# Reading a nanobody interface on sporulation protein YabP, one substitution at a time

The target is sporulation protein YabP, from Eubacteriales: MVDPKITNEAKASHNLILNNRKKADMTGVTDVDNFNEDYILLHTELGYMEIRGSSLRIVKLDVENKKLSVEGEIAAIIYDDKSAKKATKGFWGK

The starting binder is a nanobody, numbered sequentially along the chain: QVQLVESGGGLVQPGGSLRLSCVDSRSNISYVLINWYRQAPGKERELVAALVFDRRTTYADSVKGRFTISRDNAKNTVYLQMRDLKPEDTAVYYCNLIARSTGELTPWGQGTQVTVSS

Predicted complex (target, then binder):
């Protein structure tokens, strides 16, 4: 049985599942800003985020469902709270 | 799962140029991510270049300004143009990609050998 509140939040939000620090499966990914084998910079519905590690590879990118999967050695997952607030409020950086 | 076929490698002198090709046997594929990797003897595979949504490019620092990733939709072919080649560019080069229709990264092909020596 699916909780309607959880279902609605999943459609309007960003979720992340980290498996053994070797695979990250994400929803609510809206853009890939930049990446290499050491980092991946993403835009999500909850703001800007960074994955840091080594041997990082994007292995799934489903544009229509806003899903992205990364494999590699994952060391950190970092959200930029200031970037998220700027994006939602339209603040122009003064 | 489809394997891509790399070609265009060869023996070249330092400072020379090569254009690698990556052919997808599937027809009329729209790509969302295209990657070129290389693997030198005794080393791990490393990302050389990537093209995201046909607009954002990423290059390894060691190849910036010398390599260019591109594609030809009419030929269903992806390219890596390599200029000012150096001995340290000697490696087997591989491509893989994510098509919009599958959303999944293709497996590794056999690659194409590039050898830069005087």
């Amino acid at each position: 049985m699916v909780d309607p509140k959880i279902t609605n939040e999943a459609k309007a939000s960003h979720n992340l599942i980290l498996n053994n620090r070797k695979k990250a499966d994400m929803t609510g990914v809206t853009d890939v800003d930049n990446f290499n084998e050491d980092y991946i910079l993403l835009h999500t519905e909850l703001g800007y985020m960074e994955i840091r590690g080594s041997s990082l590879r994007i292995v799934k990118l489903d544009v229509e469902n806003k899903k992205l999967s990364v494999e590699g050695e994952i060391a950190a997952i970092i959200y930029d709270d200031k970037s998220a607030k700027k994006a939602t409020k339209g603040f122009w950086g003064k | 799962q489809v394997q891509l076929v790399e070609s265009g490698g060869g023996l070249v002198q330092p400072g020379g140029s090569l254009r690698l090709s990556c052919v997808d046997s599937r027809s009329n594929i729209s790509y969302v991510l295209i990657n070129w990797y290389r693997q030198a003897p005794g080393k791990e595979r490393e990302l050389v270049a990537a093209l995201v949504f046909d607009r954002r490019t990423t290059y390894a620092d060691s190849v910036k300004g010398r390599f260019t990733i591109s594609r030809d939709n009419a030929k269903n072919t992806v390219y890596l143009q390599m200029r000012d080649l150096k001995p340290e560019d000697t490696a087997v080069y591989y491509c893989n990609l994510i098509a919009r229709s599958t959303g999944e990264l293709t497996p590794w092909g056999q690659g194409t050998q590039v050898t830069v020596s005087s």

All structures and all effects on binding described here are computed by a structure prediction model; none has been measured in a laboratory.

## Step 1: Val52Ile and Gly103Asn

Q: In the starting design, CDR2 residue Val52 packs on target Phe35, and CDR3 residue Gly103 pairs backbone to backbone with target Leu61. What happens with Val52Ile and Gly103Asn together?

A: The predicted effect is positive, and this design becomes the reference. Ile52 still packs on Phe35 and now reaches target Val32. Asn103 keeps the backbone pairing and adds a hydrogen bond to target Asp62. A likely reason is that the larger greasy side chain covers more of the nonpolar surface while the polar one suits Asp62, though the two contributions are not separated.

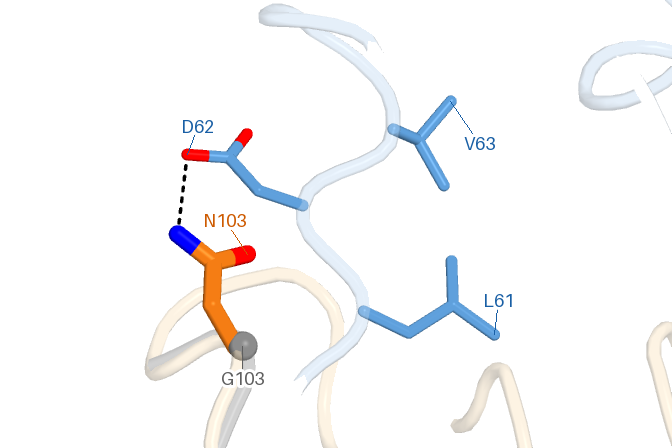
Close-up of Gly103Asn with target residues Leu61, Asp62 and Val63; the old side chain is gray, the new one orange and the target blue. These views use one predicted model apiece and draw its polar contacts as dashes; the text counts only contacts that most of the models share.

## Step 2: Phe53Ser, Ile98Arg and Asn103Gly

Q: In the reference, Phe53 of CDR2 packs on target Leu61, Phe91 and Trp92, while Ile98 of CDR3 packs on Ile58, Lys60 and Leu61. How does the design respond to Phe53Ser, Ile98Arg and Asn103Gly?

A: The predicted effect is strongly negative, and the reference stays. The model no longer places the binder with confidence, so no new contacts can be read. Arg98 may be part of the trouble: it brings positive charge to a nonpolar patch beside the positively charged Lys60.

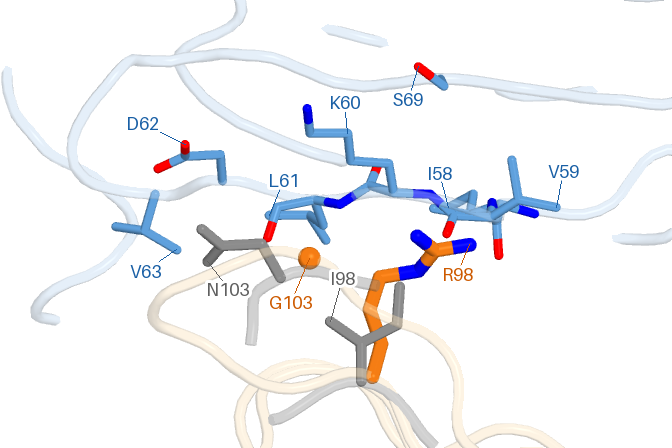
Close-up of Ile98Arg and Asn103Gly, laid onto the earlier design's pose, with target residues including Ile58, Lys60, Leu61 and Asp62.

## Step 3: Phe53Met, Arg100Trp and Leu105Tyr

Q: Leu105, in CDR3, packs on target Val59 and pairs with its backbone. Arg100, in the same loop, packs on Val63. What do Phe53Met, Arg100Trp and Leu105Tyr do?

A: A large negative predicted effect follows, and the reference is unchanged. Confidence in the placement is lost again. Two of the new side chains are bulky aromatics, which may be hard to fit in this loop, but the three substitutions cannot be told apart.

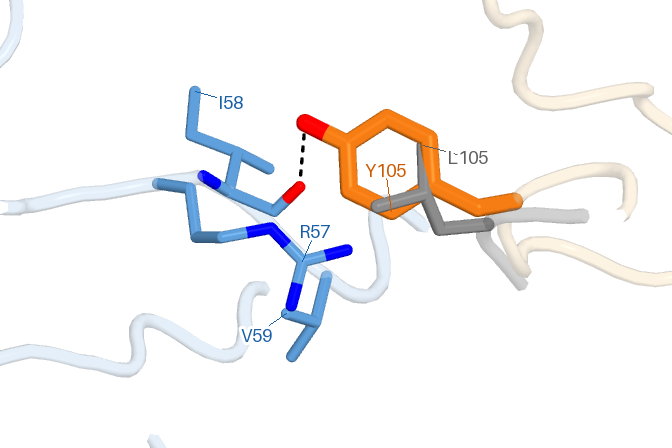
Close-up of Leu105Tyr with target residues Arg57, Ile58 and Val59.

## Step 4: Val32Arg, Asn103Thr and Leu105Phe

Q: Val32, in CDR1, lies lightly against target Leu61 and Val63. What if it becomes arginine, alongside Asn103Thr and Leu105Phe?

A: Here too the predicted effect is strongly negative; the reference is kept. With no reliable pose, the loss cannot be traced to one contact. A charged Arg32 facing Leu61 and Val63 is a plausible contributor.

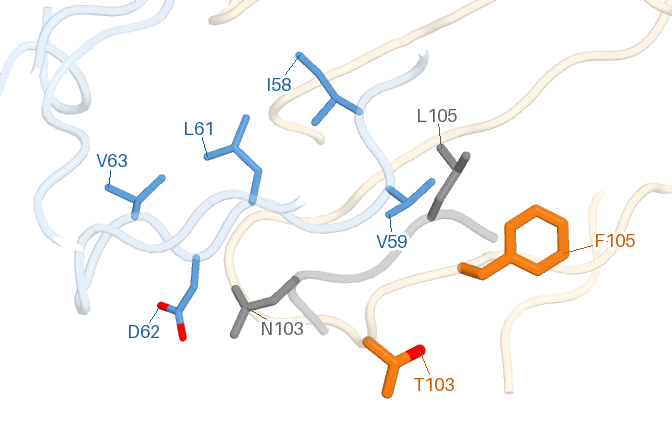
Close-up of Asn103Thr and Leu105Phe, laid onto the earlier design's pose, with target residues Ile58, Val59, Leu61, Asp62 and Val63.

## Step 5: Arg100Leu and Asn103Ala

Q: Asn103 hydrogen-bonds to target Asp62 through its side chain, and Arg100 packs on Val63. Does the design notice Arg100Leu and Asn103Ala?

A: The predicted effect is neutral, so the reference is not replaced. Leu100 still packs on Val63. Ala103 keeps the backbone pairing with Leu61 and the packing on Asp62, but gives up the side-chain hydrogen bond. That bond may matter little, or Leu100 may offset its loss.

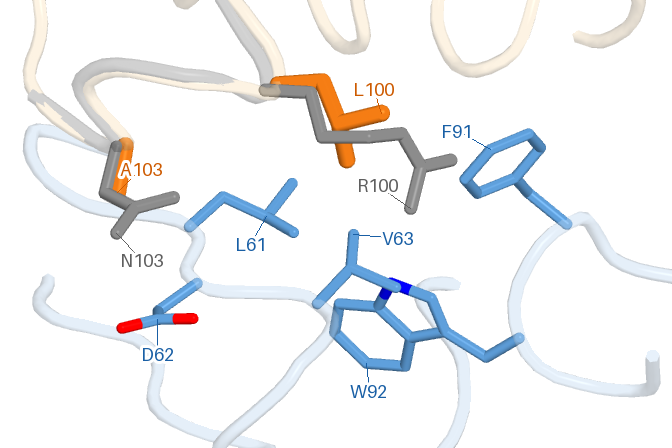
Close-up of Asn103Ala and Arg100Leu with target residues Leu61, Asp62, Val63, Phe91 and Trp92.

## Step 6: Val32Met, Ile52Val and Glu104Ala

Q: These are modest changes in size at Val32 and Ile52, plus the loss of a charge at Glu104, a CDR3 residue lightly touching Val59 and Lys60. What do Val32Met, Ile52Val and Glu104Ala do together?

A: The predicted effect is negative, and large; the reference stands. Met32 packs more firmly on Leu61 and Val63, yet Val52 loses Phe35 and Arg100 loses Val63. The shorter Val52 may cover Phe35 less well, but the contacts do not account for so big a drop.

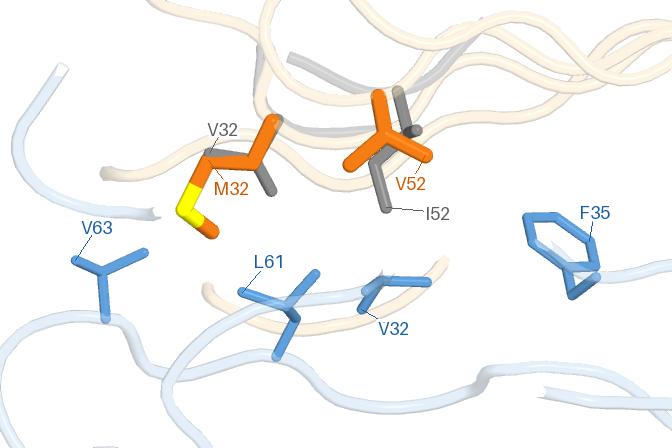
Close-up of Ile52Val and Val32Met with target residues Val32, Phe35, Leu61 and Val63.

## Step 7: Thr58Asn, Arg100Ala and Leu105Pro

Q: Thr58, in CDR2, uses its side chain to hydrogen-bond to the backbone of target Phe35, and packs on Asn36. What follows from Thr58Asn, Arg100Ala and Leu105Pro?

A: A plainly negative predicted effect, and no change of reference. Asn58 bonds to target Asn34 instead, Ala100 has no steady contact, and Pro105 packs on Val59 without the backbone pairing. That last loss is a likely factor, since proline's backbone is less able to hydrogen-bond.

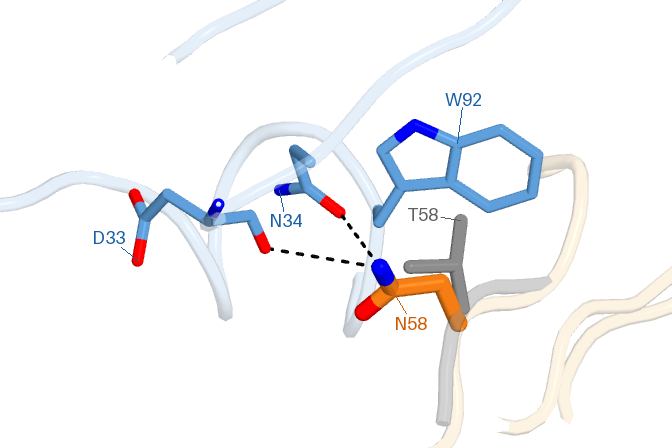
Close-up of Thr58Asn, with the old binder laid onto the new pose, and target residues Asp33, Asn34 and Trp92.

## Step 8: Leu33Arg, Asn103Trp and Leu105Phe

Q: Leu33, in CDR1, packs on target Phe35 and Ile58. What happens with Leu33Arg, Asn103Trp and Leu105Phe?

A: The model predicts a strongly negative effect and gives no dependable placement. The reference remains. Putting a charge where Leu33 meets two nonpolar residues probably hurts, although the two aromatic newcomers may share the blame.

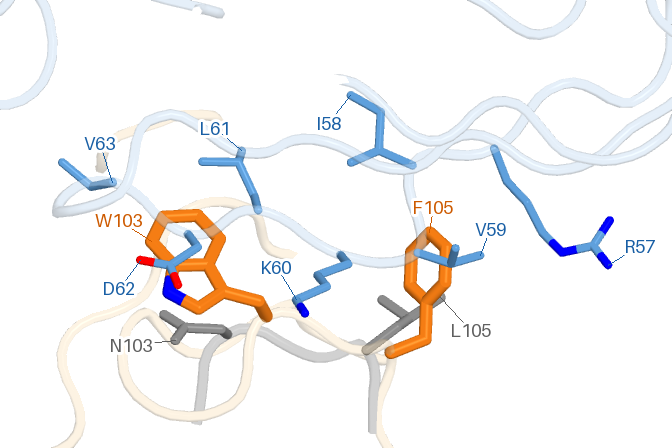
Close-up of Asn103Trp and Leu105Phe, laid onto the earlier design's pose, with target residues including Val59, Leu61 and Asp62.

## Step 9: Asn28Gly, Phe53Val and Thr58Asn

Q: Asn28, in CDR1, has no steady contact with the target; Phe53 packs on Leu61, Phe91 and Trp92. What becomes of the design with Asn28Gly, Phe53Val and Thr58Asn?

A: The predicted effect is positive, and this design is the new reference. Gly28 remains out of contact, and Val53 gives up all of Phe53's packing. Asn58 hydrogen-bonds to target Asn34 and packs on it, a sensible match of polar groups. But Asn58 also appears in step 7, so it does not guarantee a gain, and the contacts leave the improvement only partly explained.

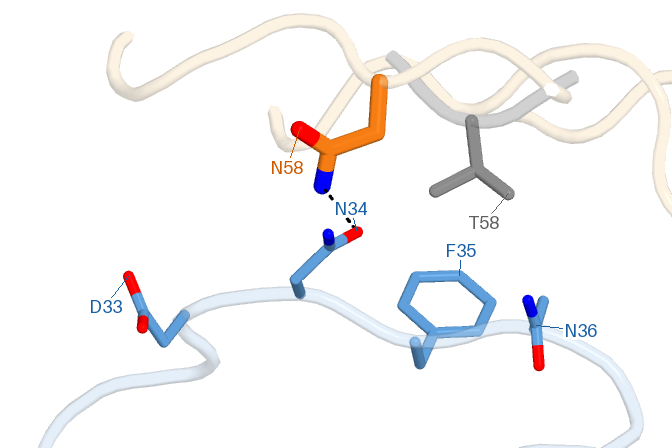
Close-up of Thr58Asn with target residues Asp33, Asn34, Phe35 and Asn36.

## Step 10: Leu33Ile, Asn35Ile and Asn103Ser

Q: Asn35, in CDR1, only grazes target Phe35. How do Leu33Ile, Asn35Ile and Asn103Ser fare against the new reference?

A: Badly: the predicted effect is strongly negative, and the reference holds. The binder's position becomes uncertain. Leu33Ile preserves nonpolar character, so polarity at that position is not the explanation, and the contacts do not reveal another.

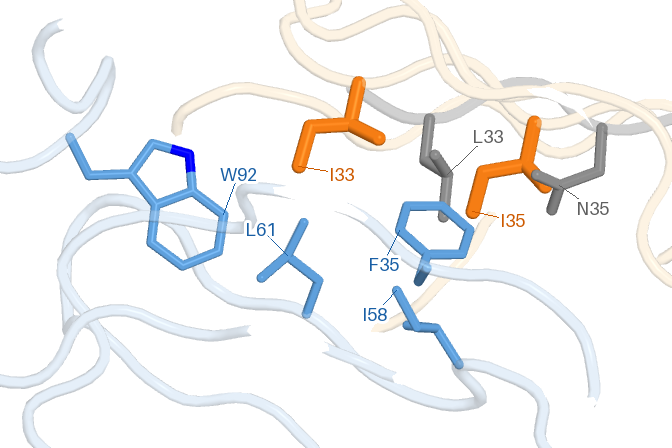
Close-up of Leu33Ile and Asn35Ile with target residues Phe35, Ile58, Leu61 and Trp92.

## Step 11: Ile52Tyr and Leu105Tyr

Q: Ile52 packs on target Val32 and Phe35, and Leu105 on Val59. Can tyrosine serve at both places, through Ile52Tyr and Leu105Tyr?

A: The predicted effect is strongly negative, with no trustworthy pose, so the reference carries on. Tyrosine is larger and more polar than either residue it replaces, which may suit these nonpolar contacts poorly. Which position matters more is unresolved.

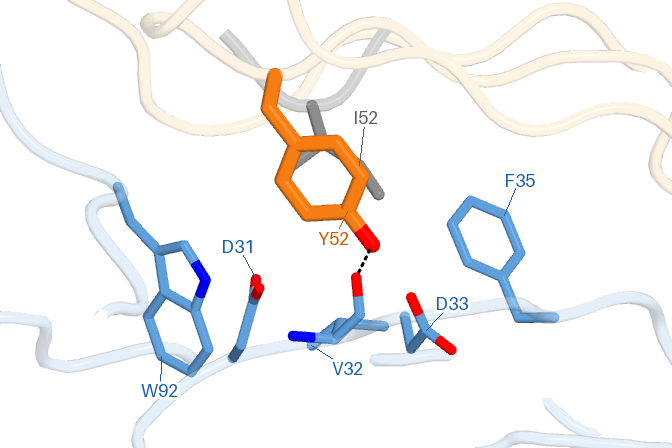
Close-up of Ile52Tyr with target residues Asp31, Val32, Asp33, Phe35 and Trp92.

## Step 12: Asn35Leu, Arg56His and Leu105Asp

Q: Arg56, in CDR2, forms a salt bridge with target Asp31, hydrogen-bonds to the backbone of Val32 and packs on Asp33. What do Arg56His, Asn35Leu and Leu105Asp bring?

A: Another large negative predicted effect; the reference stays in place. No confident arrangement emerges. Histidine is a weaker partner for acidic residues than arginine, and Asp105 would set a charge against Val59; either could contribute.

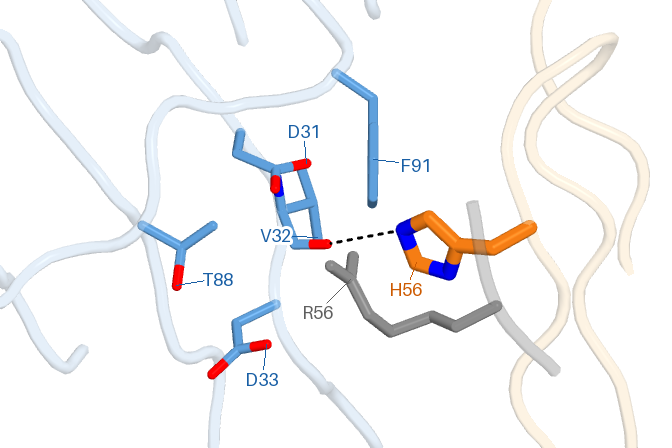
Close-up of Arg56His with target residues Asp31, Val32, Asp33, Thr88 and Phe91.

## Step 13: Ile29Val, Asn58Leu and Leu105Ile

Q: Ile29, in CDR1, has no steady target contact, while Asn58 bonds to target Asn34. What is the result of Ile29Val, Asn58Leu and Leu105Ile?

A: The predicted effect is positive, and the reference moves to this design. Leu58 loses the hydrogen bond but packs on both Asn34 and Phe35. Ile105 preserves the packing and backbone pairing at Val59, and Val29 stays out of contact. Nonpolar cover over Phe35 is a reasonable explanation, though not an isolated one.

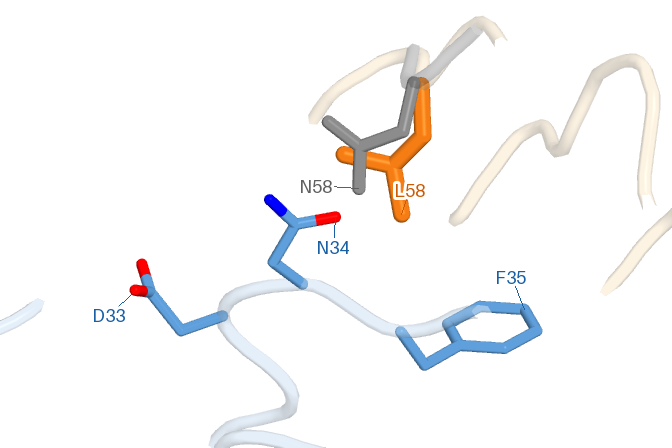
Close-up of Asn58Leu with target residues Asp33, Asn34 and Phe35.

## Step 14: Ile52Val, Asn96Leu and Ile98Asp

Q: Ile98 now packs on Lys60 and Leu61, and nearby Asn96 grazes Arg57. What do Ile52Val, Asn96Leu and Ile98Asp do?

A: The predicted effect is strongly negative, and the reference survives. The binder shifts to a different pose: Val52 meets Val63 and Trp92, Leu96 touches nothing steadily, and Asp98 only brushes Leu61. A charged side chain is probably a poor replacement for Ile98's packing on Leu61.

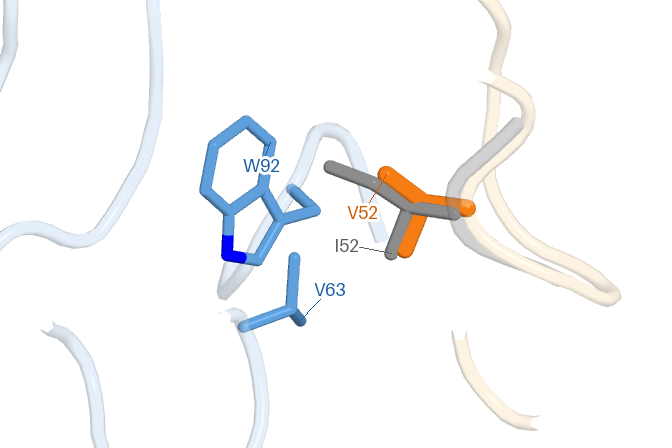
Close-up of Ile52Val, with the old binder laid onto the new pose, and target residues Val63 and Trp92.

## Step 15: Val32Phe, Ile98Trp and Ile105Trp

Q: Val32, Ile98 and Ile105 all pack on the target's nonpolar residues. What if all three become aromatic, as Val32Phe, Ile98Trp and Ile105Trp?

A: Strongly negative is the predicted effect, and the reference is retained. In a changed pose, Phe32 loses steady contact, Trp98 packs on Glu64, and Trp105 moves from Val59 to Asp62. The added bulk may prevent the original fit.

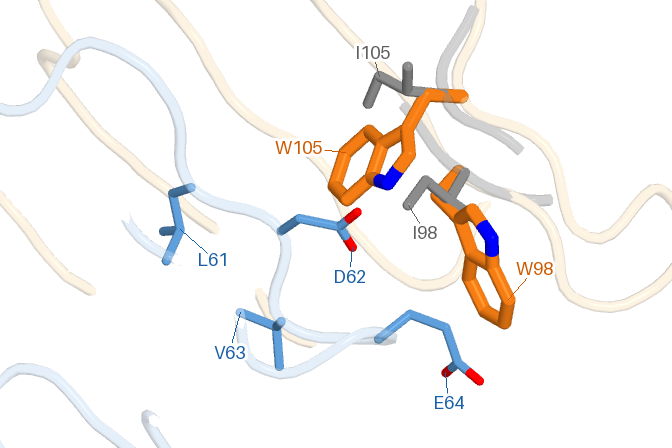
Close-up of Ile105Trp and Ile98Trp, with the old binder laid onto the new pose, and target residues Leu61, Asp62, Val63 and Glu64.

## Step 16: Ala50Asn, Arg55Leu and Ile98Leu

Q: In CDR2, Ala50 packs on target Phe35 and Arg55 forms a salt bridge with Asp31. How does the design take Ala50Asn, Arg55Leu and Ile98Leu?

A: The predicted effect is negative by a wide margin, with no settled pose; the reference persists. Leu55 cannot form a salt bridge with Asp31, which is one likely cost. The share due to the other two is unknown.

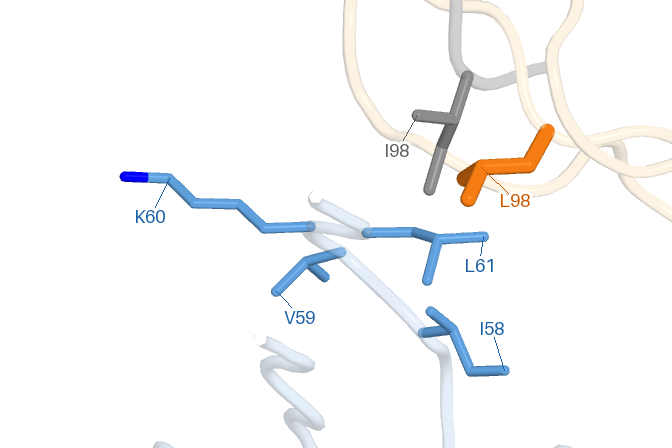
Close-up of Ile98Leu with target residues Ile58, Val59, Lys60 and Leu61.

## Step 17: Ile98Thr and Ile105Val

Q: Both CDR3 side chains become smaller, and one more polar. What do Ile98Thr and Ile105Val do?

A: The predicted effect is strongly negative, so the reference is not replaced. The pose changes, and neither new residue keeps a steady target contact. Less nonpolar surface may weaken the loop's hold, but the pair is not separated.

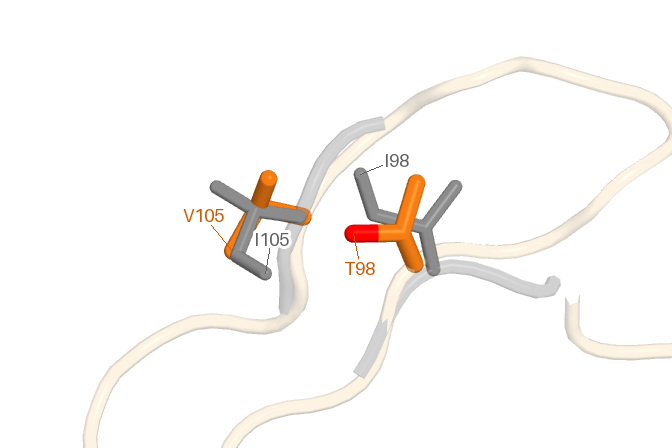
Close-up of Ile98Thr and Ile105Val, with the old binder laid onto the new pose and no target residue close enough to be drawn.

## The overall best design

The best design is the one from step 13, with a large positive predicted effect relative to the start: QVQLVESGGGLVQPGGSLRLSCVDSRSGVSYVLINWYRQAPGKERELVAALIVDRRTLYADSVKGRFTISRDNAKNTVYLQMRDLKPEDTAVYYCNLIARSTNEITPWGQGTQVTVSS

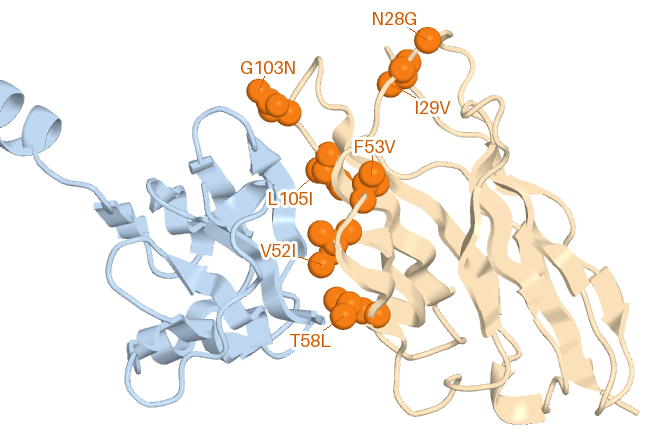
The whole final complex, target pale blue and binder pale orange, with side chains that differ from the start as orange spheres.

## What this target wants from a binder

Q: Which positions carry the predicted interface, and with what side chains?

A: The predictions favor nonpolar side chains against the target's Phe35, Ile58, Val59 and Leu61: Leu33, Ala50, Ile52, Leu58, Ile98 and Ile105. Arginines at 55 and 56 answer the acidic Asp31. Backbone pairing at 103 and 105 joins CDR3 to Leu61 and Val59. Asn103 adds a bond to Asp62, yet Ala103 does about as well alongside Leu100.

Q: What is best avoided?

A: Charge at 33, 98 or 105, and aromatics at 105, appear only in designs predicted to be worse. So does every replacement tried at 98, even leucine. Valine or tyrosine at 52 also fares poorly. These cautions stay provisional, because every substitution was tested in company. Position 53 shows the reverse lesson: a side chain with many contacts can be given up within a set that improves the prediction.